# A nanobody interface with a Bradyrhizobium ribosomal subunit interface protein

The starting design is a 115-residue nanobody that sits against the ribosomal subunit interface protein of Bradyrhizobium mainly through its third binding loop, CDR3. All structures and binding outcomes here are computed predictions, not measurements.

Target sequence: MLIDVRTDGNVEAGEQLSQDVKASLHAVLHRYEDQVRRIDVQLSDAVSHKPSHDDKSCKIEVHRDGGEPIVAAHQDSFMEQAVRGAVHKLKRALDHAFGKEAVSDQLRDHR

Starting nanobody: QLQLVESGGGLVQAGGSMRLSCAASRNVPNYRAGWHRQAPGKQRELVAKIDGDSTQYADSVKGRFTISRDNTKNTVYLQMNSLKVEDTAVYYCAAGLRRKYRSYWGQGTQVTVSS

The predicted pose of the binder on its target:
Amino acid sequence: MLIDVRTDGNVEAGEQLSQDVKASLHAVLHRYEDQVRRIDVQLSDAVSHKPSHDDKSCKIEVHRDGGEPIVAAHQDSFMEQAVRGAVHKLKRALDHAFGKEAVSDQLRDHR
Amino acid sequence: QLQLVESGGGLVQAGGSMRLSCAASRNVPNYRAGWHRQAPGKQRELVAKIDGDSTQYADSVKGRFTISRDNTKNTVYLQMNSLKVEDTAVYYCAAGLRRKYRSYWGQGTQVTVSS
């Protein structure tokens, strides 16, 4: 499972940011690793030079075989919270999209 | 690591005033600061933020609350006037460095407004 973390020029890229985002995603995606091919994360700061608007944004696209990408996005005053909100929304979307298959596997395995 | 220490919360009568303080553990230029609150059973919401000279307020507190910053003391304040019972919540100070991913949060301070 490939996770690609991109930033616009208004967000400092770095190994720590990439590690933190990947850790948050792995916590949510470990149940679905076999169904997920690639994850694209875009972090944006729309107002780096105009502090009157506070739009830290995180968009996550999960790419799978044979289906449309699963997309979640969130905005917040702080980048870490934008990521946490987007990951939370993504978890709900994945549980909905894959939940029937995951529930069947869990019922067989966890009993 | 940047640490934030909140003070000034407590019990206050409706219509009253209270000032919260948030002291940062070190001098950091160009940081955004904010106050958030969380009432029982509700999601945390932004109350006020300050980034340079720019301020922003939740509609529910405009005209009643004022955020300010003293950079010589590394302290952010929230002046709360004309308090209402609906303002009862745990108030959290938050800070983010420019262009950095990580945000920092205080422990929270309880504000209780009695009728």

Numbering is sequential along each chain. In CDR3, Tyr101 lies against the target's helices, while Arg99 and Lys100 meet its Gly9 to Glu12 loop. Binder Arg32, His36, Ala94 and Ser103 surround target Phe78, and CDR2 reaches target Pro51 and Asp54. Each variant is compared with the parent sequence, the best design up to that point.

## The flanking contacts and CDR3

The first variant combines p.Arg32Gln, p.Gly34Val and p.Arg99Asn. Arg32 touches target Phe78 and hydrogen-bonds to the Ser77 backbone, Gly34 has no steady partner, and Arg99 engages target Gly9, Asn10 and Glu12. The modelled interaction gets weaker. The complex cannot be placed reliably; shortening the arginines may cost contacts, but no single mutation can be blamed.

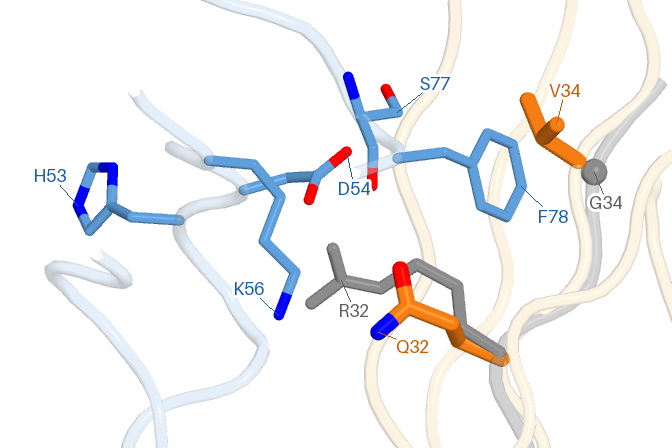
Mutations p.Arg32Gln and p.Gly34Val are overlaid on the parent pose near target Lys56, Ser77 and Phe78, with old side chains gray, new ones orange and target residues blue. Each close-up shows one of several predicted models, with close polar atoms joined by dashes; a bond that most other predictions lack is treated as absent in the text.

Mutation p.Lys100Gly removes a CDR3 side chain that rests against target Glu12 and forms a salt bridge with it. The result is a predicted gain, and Gly100 is carried forward. Glycine only grazes target Glu12 and Met79, but binder Arg98 gains a backbone hydrogen bond to target Lys56. Added backbone freedom may be worth more here than the charge pair.

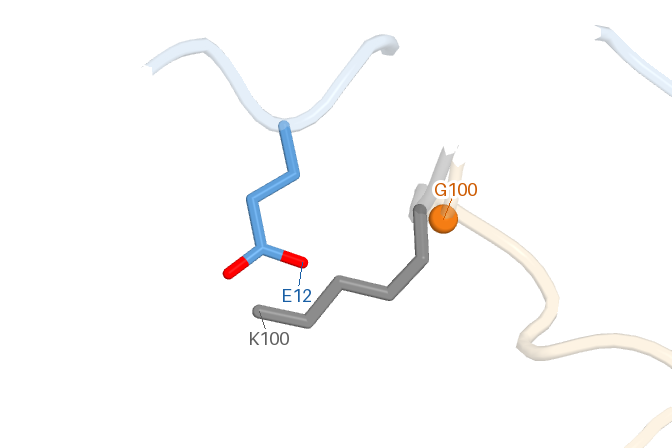
Mutation p.Lys100Gly is shown beside target Glu12.

The next variant carries p.Lys49Asp, p.Ala94Val and p.Arg102Ile. Lys49 in CDR2 hydrogen-bonds to the backbone of target Ser52, Ala94 touches target Phe78, and Arg102 brushes target Glu80. A large predicted loss follows, with no dependable pose. One possible cause is the new negative charge near a target loop that already bears Asp54 and Asp55.

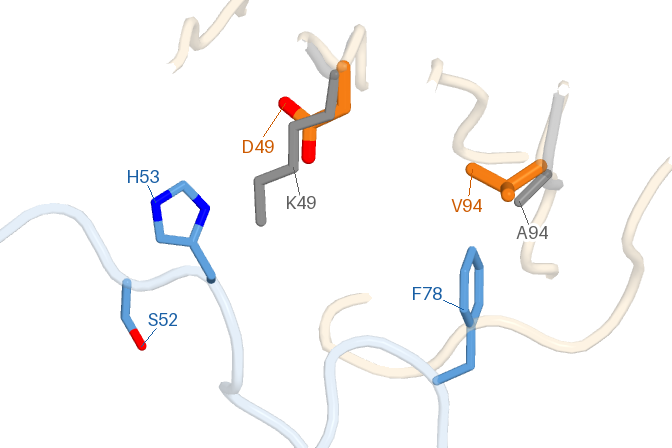
Mutations p.Lys49Asp and p.Ala94Val are overlaid on the parent pose near target Ser52, His53 and Phe78.

Within CDR3, p.Ala94Met, p.Arg98Gln and p.Gly100Tyr replace residues that respectively touch target Phe78, bond to Lys56 and skim Glu12 and Met79. Together they are predicted to weaken binding greatly. The new contacts are uncertain, although added bulk at two small positions could crowd the loop.

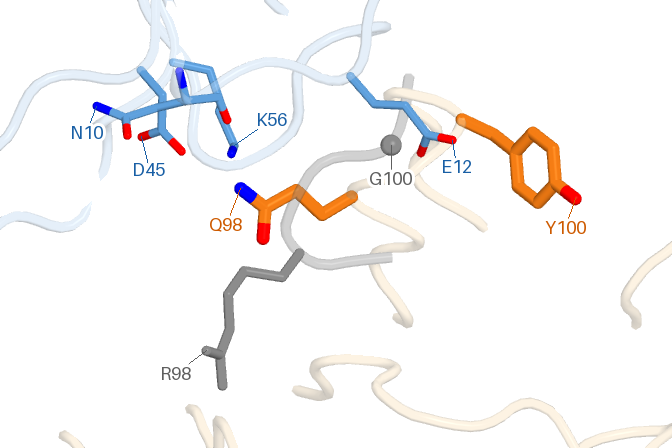
Mutations p.Arg98Gln and p.Gly100Tyr are overlaid on the parent pose near target Asn10, Glu12, Asp45 and Lys56.

Mutation p.Tyr101Asn replaces a residue that nestles among target Leu17, Asp20, Met79, Glu80 and Val83 and shares a backbone hydrogen bond with Glu80. It is predicted to be very harmful. No reliable arrangement emerges, probably because a short, polar asparagine cannot cover the partly hydrophobic surface beneath the ring.

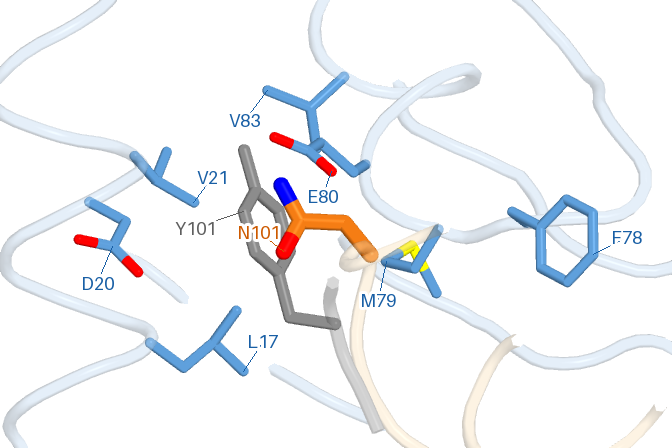
Mutation p.Tyr101Asn is overlaid on the parent pose among target Leu17, Asp20, Met79, Glu80 and Val83.

Mutations p.Arg32Glu, p.Gln56His and p.Arg99Ile span all three binding loops. Besides contacting target Ser77 and Phe78, Arg32 pairs with Asp55 close to the like-charged Lys56. Gln56 grazes target Pro51 and Ser52, and Arg99 holds target Asn10 and Glu12. Predicted binding is about unchanged, so the parent sequence stays. Glu32 pairs with target Lys56 but sits near Asp55, exchanging one repulsion for another. His56 lies along target Pro51 to His53 and bonds to the His53 backbone, whereas Ile99 loses steady contact. Gains and losses may cancel.

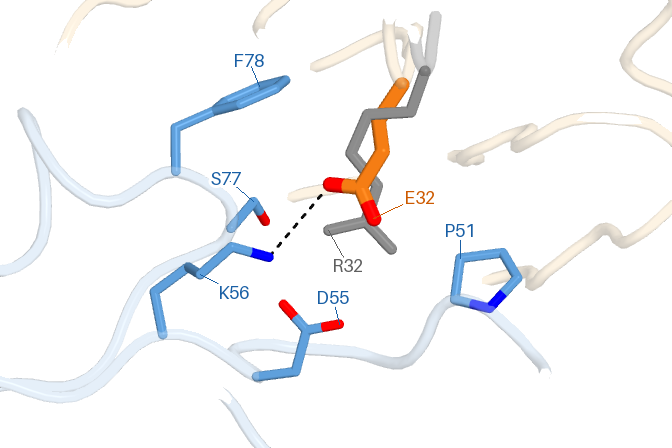
Mutation p.Arg32Glu is shown with target Asp55, Lys56, Ser77 and Phe78.

## Target Phe78, the helices and the periphery

Mutation p.Ala94Val, now alone, enlarges a side chain that touches target Phe78. The modelled interaction gets stronger, and Val94 enters the parent sequence. Valine keeps the contact, perhaps fitting the ring more snugly, and binder Lys49 gains a hydrogen bond to target Ser77. The earlier loss involving Val94 therefore probably arose from its companion mutations.

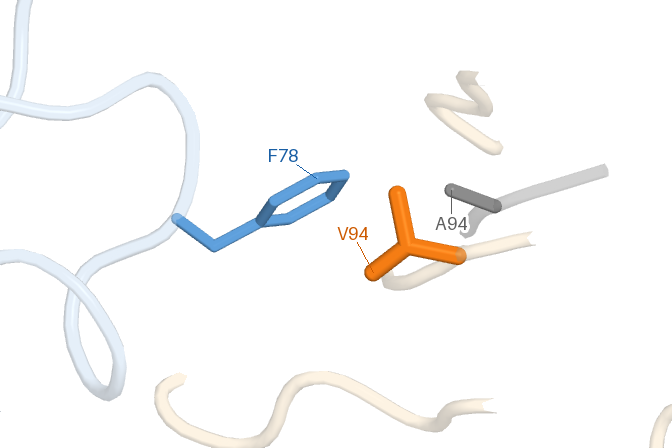
Mutation p.Ala94Val is shown against target Phe78.

Binder Arg102 now forms salt bridges with target Asp20 and Glu80, and p.Arg102Phe substitutes an aromatic ring. This is predicted to weaken binding. Phenylalanine leans on target Gln16 and loses both bridges, suggesting that this acidic patch prefers a positive partner.

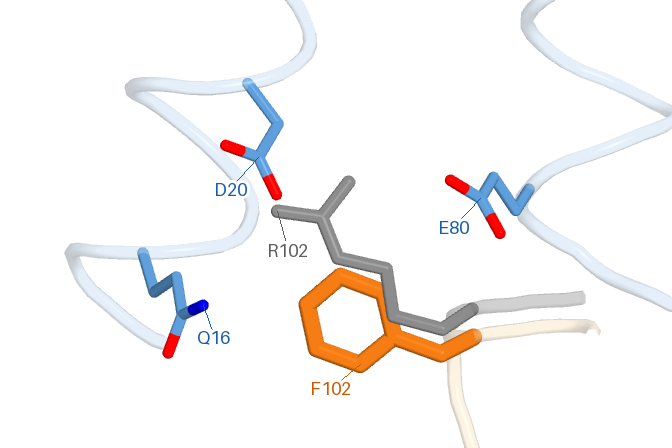
Mutation p.Arg102Phe is shown with target Gln16, Asp20 and Glu80.

In CDR1, p.Val28Ile lengthens a residue without a steady target contact. It is predicted to be harmless but brings no clear gain, and is not retained. Isoleucine likewise stays clear of the target.

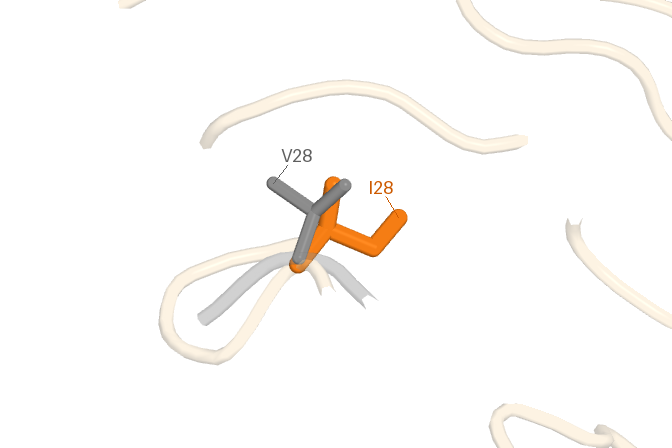
Mutation p.Val28Ile is shown with no target residue close enough to draw.

Mutation p.Val94Ile adds one carbon to the side chain facing target Phe78. The predicted loss is large, and the nanobody no longer has a well-defined placement. The space beside the ring seems to admit valine but little more.

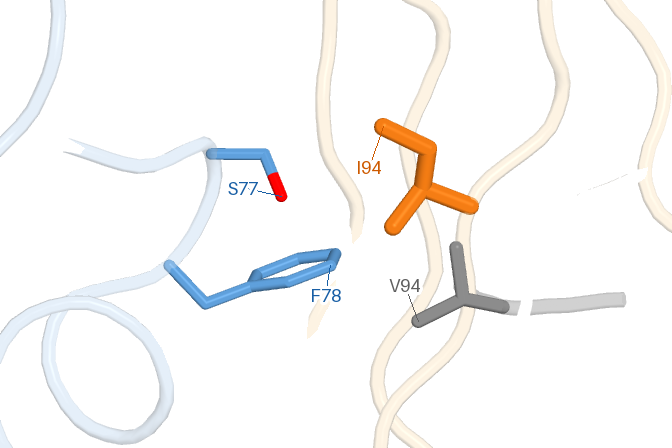
Mutation p.Val94Ile is shown beside target Ser77 and Phe78.

Binder Ser103 touches target Phe78 and hydrogen-bonds to Glu80 and Gln81; p.Ser103Thr keeps its hydroxyl and adds a methyl group. The modelled interaction becomes far weaker. Without a trustworthy pose the cause is uncertain, but branching may crowd the ring or misdirect the hydroxyl.

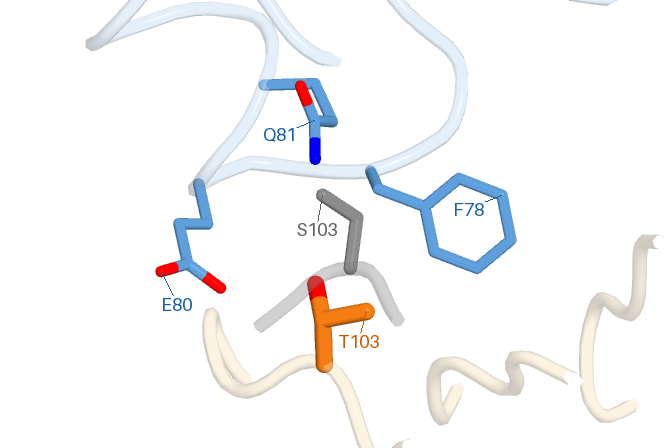
Mutation p.Ser103Thr is shown with target Phe78, Glu80 and Gln81.

## The target's Pro51 loop and the binder's CDR1 and CDR3

Another variant joins p.Arg32Val, p.Gln56Tyr and p.Val94Ala. Arg32 still contacts target Asp55, Ser77 and Phe78 near Lys56, Gln56 touches and hydrogen-bonds to target His53, and Val94 meets target Phe78. The combination is predicted to be helpful and becomes the parent sequence. In a shifted pose, Tyr56 spreads over target Pro51, Ser52 and His53, Val32 just reaches Phe78, and Ala94 remains against that ring. Binder Leu46 gains contact with target His53, while Lys49 switches its salt bridge from target Asp54 to Asp55. Broader aromatic contact and relief of charge repulsion may both contribute, but neither is isolated, and the result does not show that alanine surpasses valine at position 94.

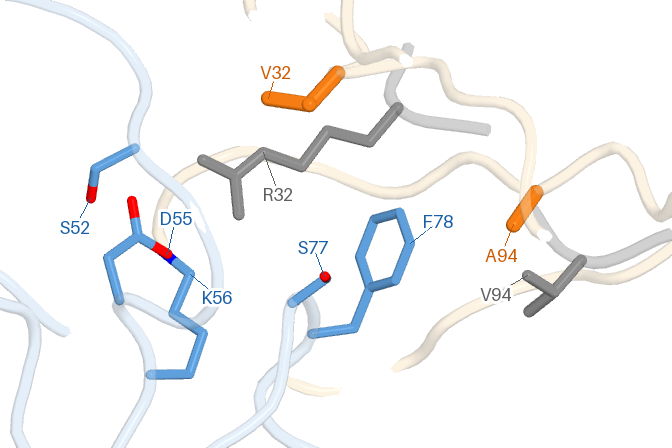
Mutations p.Arg32Val and p.Val94Ala are shown with target Asp55, Lys56, Ser77 and Phe78.

Mutation p.Gly96Ile adds a branched side chain where CDR3 lightly touches target Phe78. It is predicted to weaken binding sharply. No credible pose results, perhaps because the loop passes too close to the ring to accommodate it.

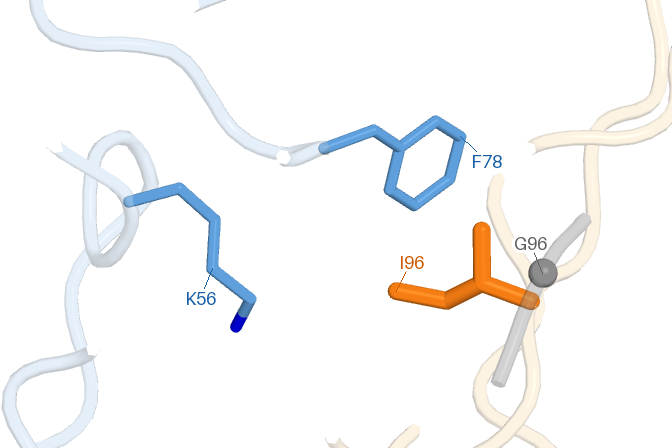
Mutation p.Gly96Ile is shown near target Lys56 and Phe78.

Mutation p.Val28Ile recurs in the current parent sequence, where Val28 still lacks a steady partner. The modelled interaction is essentially the same, and valine stays. Isoleucine again finds no lasting contact, consistent with a position outside the interface.

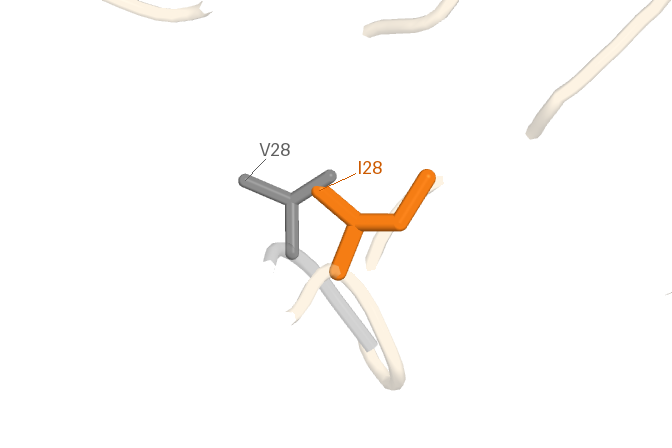
Mutation p.Val28Ile is shown without any nearby target residue.

With p.Gly96Arg, a long, charged side chain replaces the glycine grazing target Phe78. A large predicted loss results, and the placement is uncertain. Crowding would explain this and the isoleucine result alike, and target Lys56 may add repulsion.

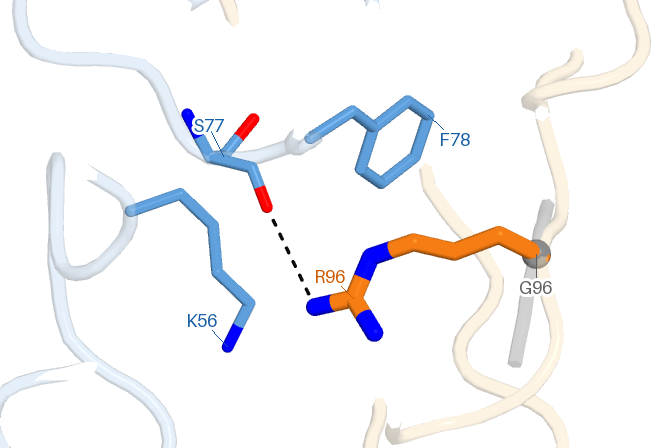
Mutation p.Gly96Arg is shown near target Lys56, Ser77 and Phe78.

Mutations p.Gly96Trp, p.Arg98Ser and p.Tyr101Ile replace the glycine beside target Phe78, the arginine whose backbone bonds to target Lys56, and the tyrosine against the helices. This combination is predicted to be very harmful. Trp96 reaches target Val11, Lys56, Phe78 and Met79, while Ser98 only brushes target Glu12. Ile101 keeps much of the tyrosine's footprint but misses target Leu17. Binder Arg99 loses its hold on target Asn10 and Glu12, and Arg102 its bridge to Asp20, so the new contacts apparently cannot repay the disruption along CDR3.

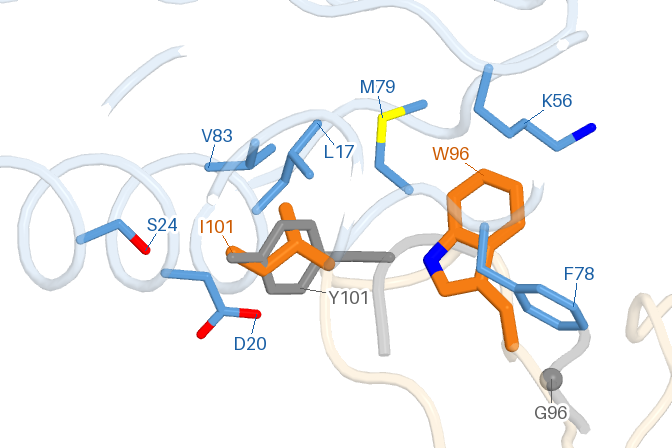
Mutations p.Tyr101Ile and p.Gly96Trp are shown with target Leu17, Asp20, Lys56, Phe78, Met79 and Val83.

## The interface as a whole

The best design carries p.Arg32Val, p.Gln56Tyr and p.Lys100Gly. Its predicted binding is far stronger than that of the starting design, although its modelled interface is only moderately certain.

Final nanobody: QLQLVESGGGLVQAGGSMRLSCAASRNVPNYVAGWHRQAPGKQRELVAKIDGDSTYYADSVKGRFTISRDNTKNTVYLQMNSLKVEDTAVYYCAAGLRRGYRSYWGQGTQVTVSS

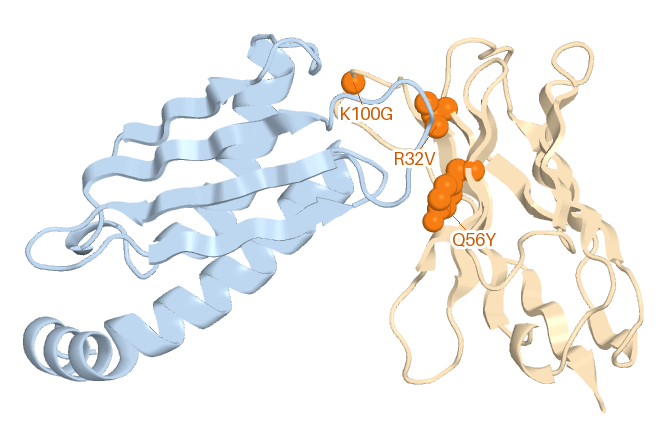
The final complex shows the target in pale blue and the binder in pale orange, with side chains that differ from the start as orange spheres.

The predictions favor a binder with aromatic Tyr101 against the target helices, positive Arg102 beside target Asp20, and small, polar Ser103 bonding to target Glu80 and Gln81. Glycine suits position 100, next to Arg98 and Arg99, which make backbone hydrogen bonds with the target. Along the target's Pro51 to Asp55 loop, they favor positive Lys49 and aromatic Tyr56, accompanied by uncharged Val32, although this evidence comes only from combined mutations. Around target Phe78, they favor small side chains: alanine or valine at 94, glycine at 96 and serine at 103. The changes to avoid are further bulk around that ring, loss of the aromatic side chain at 101 and removal of the charge at 102.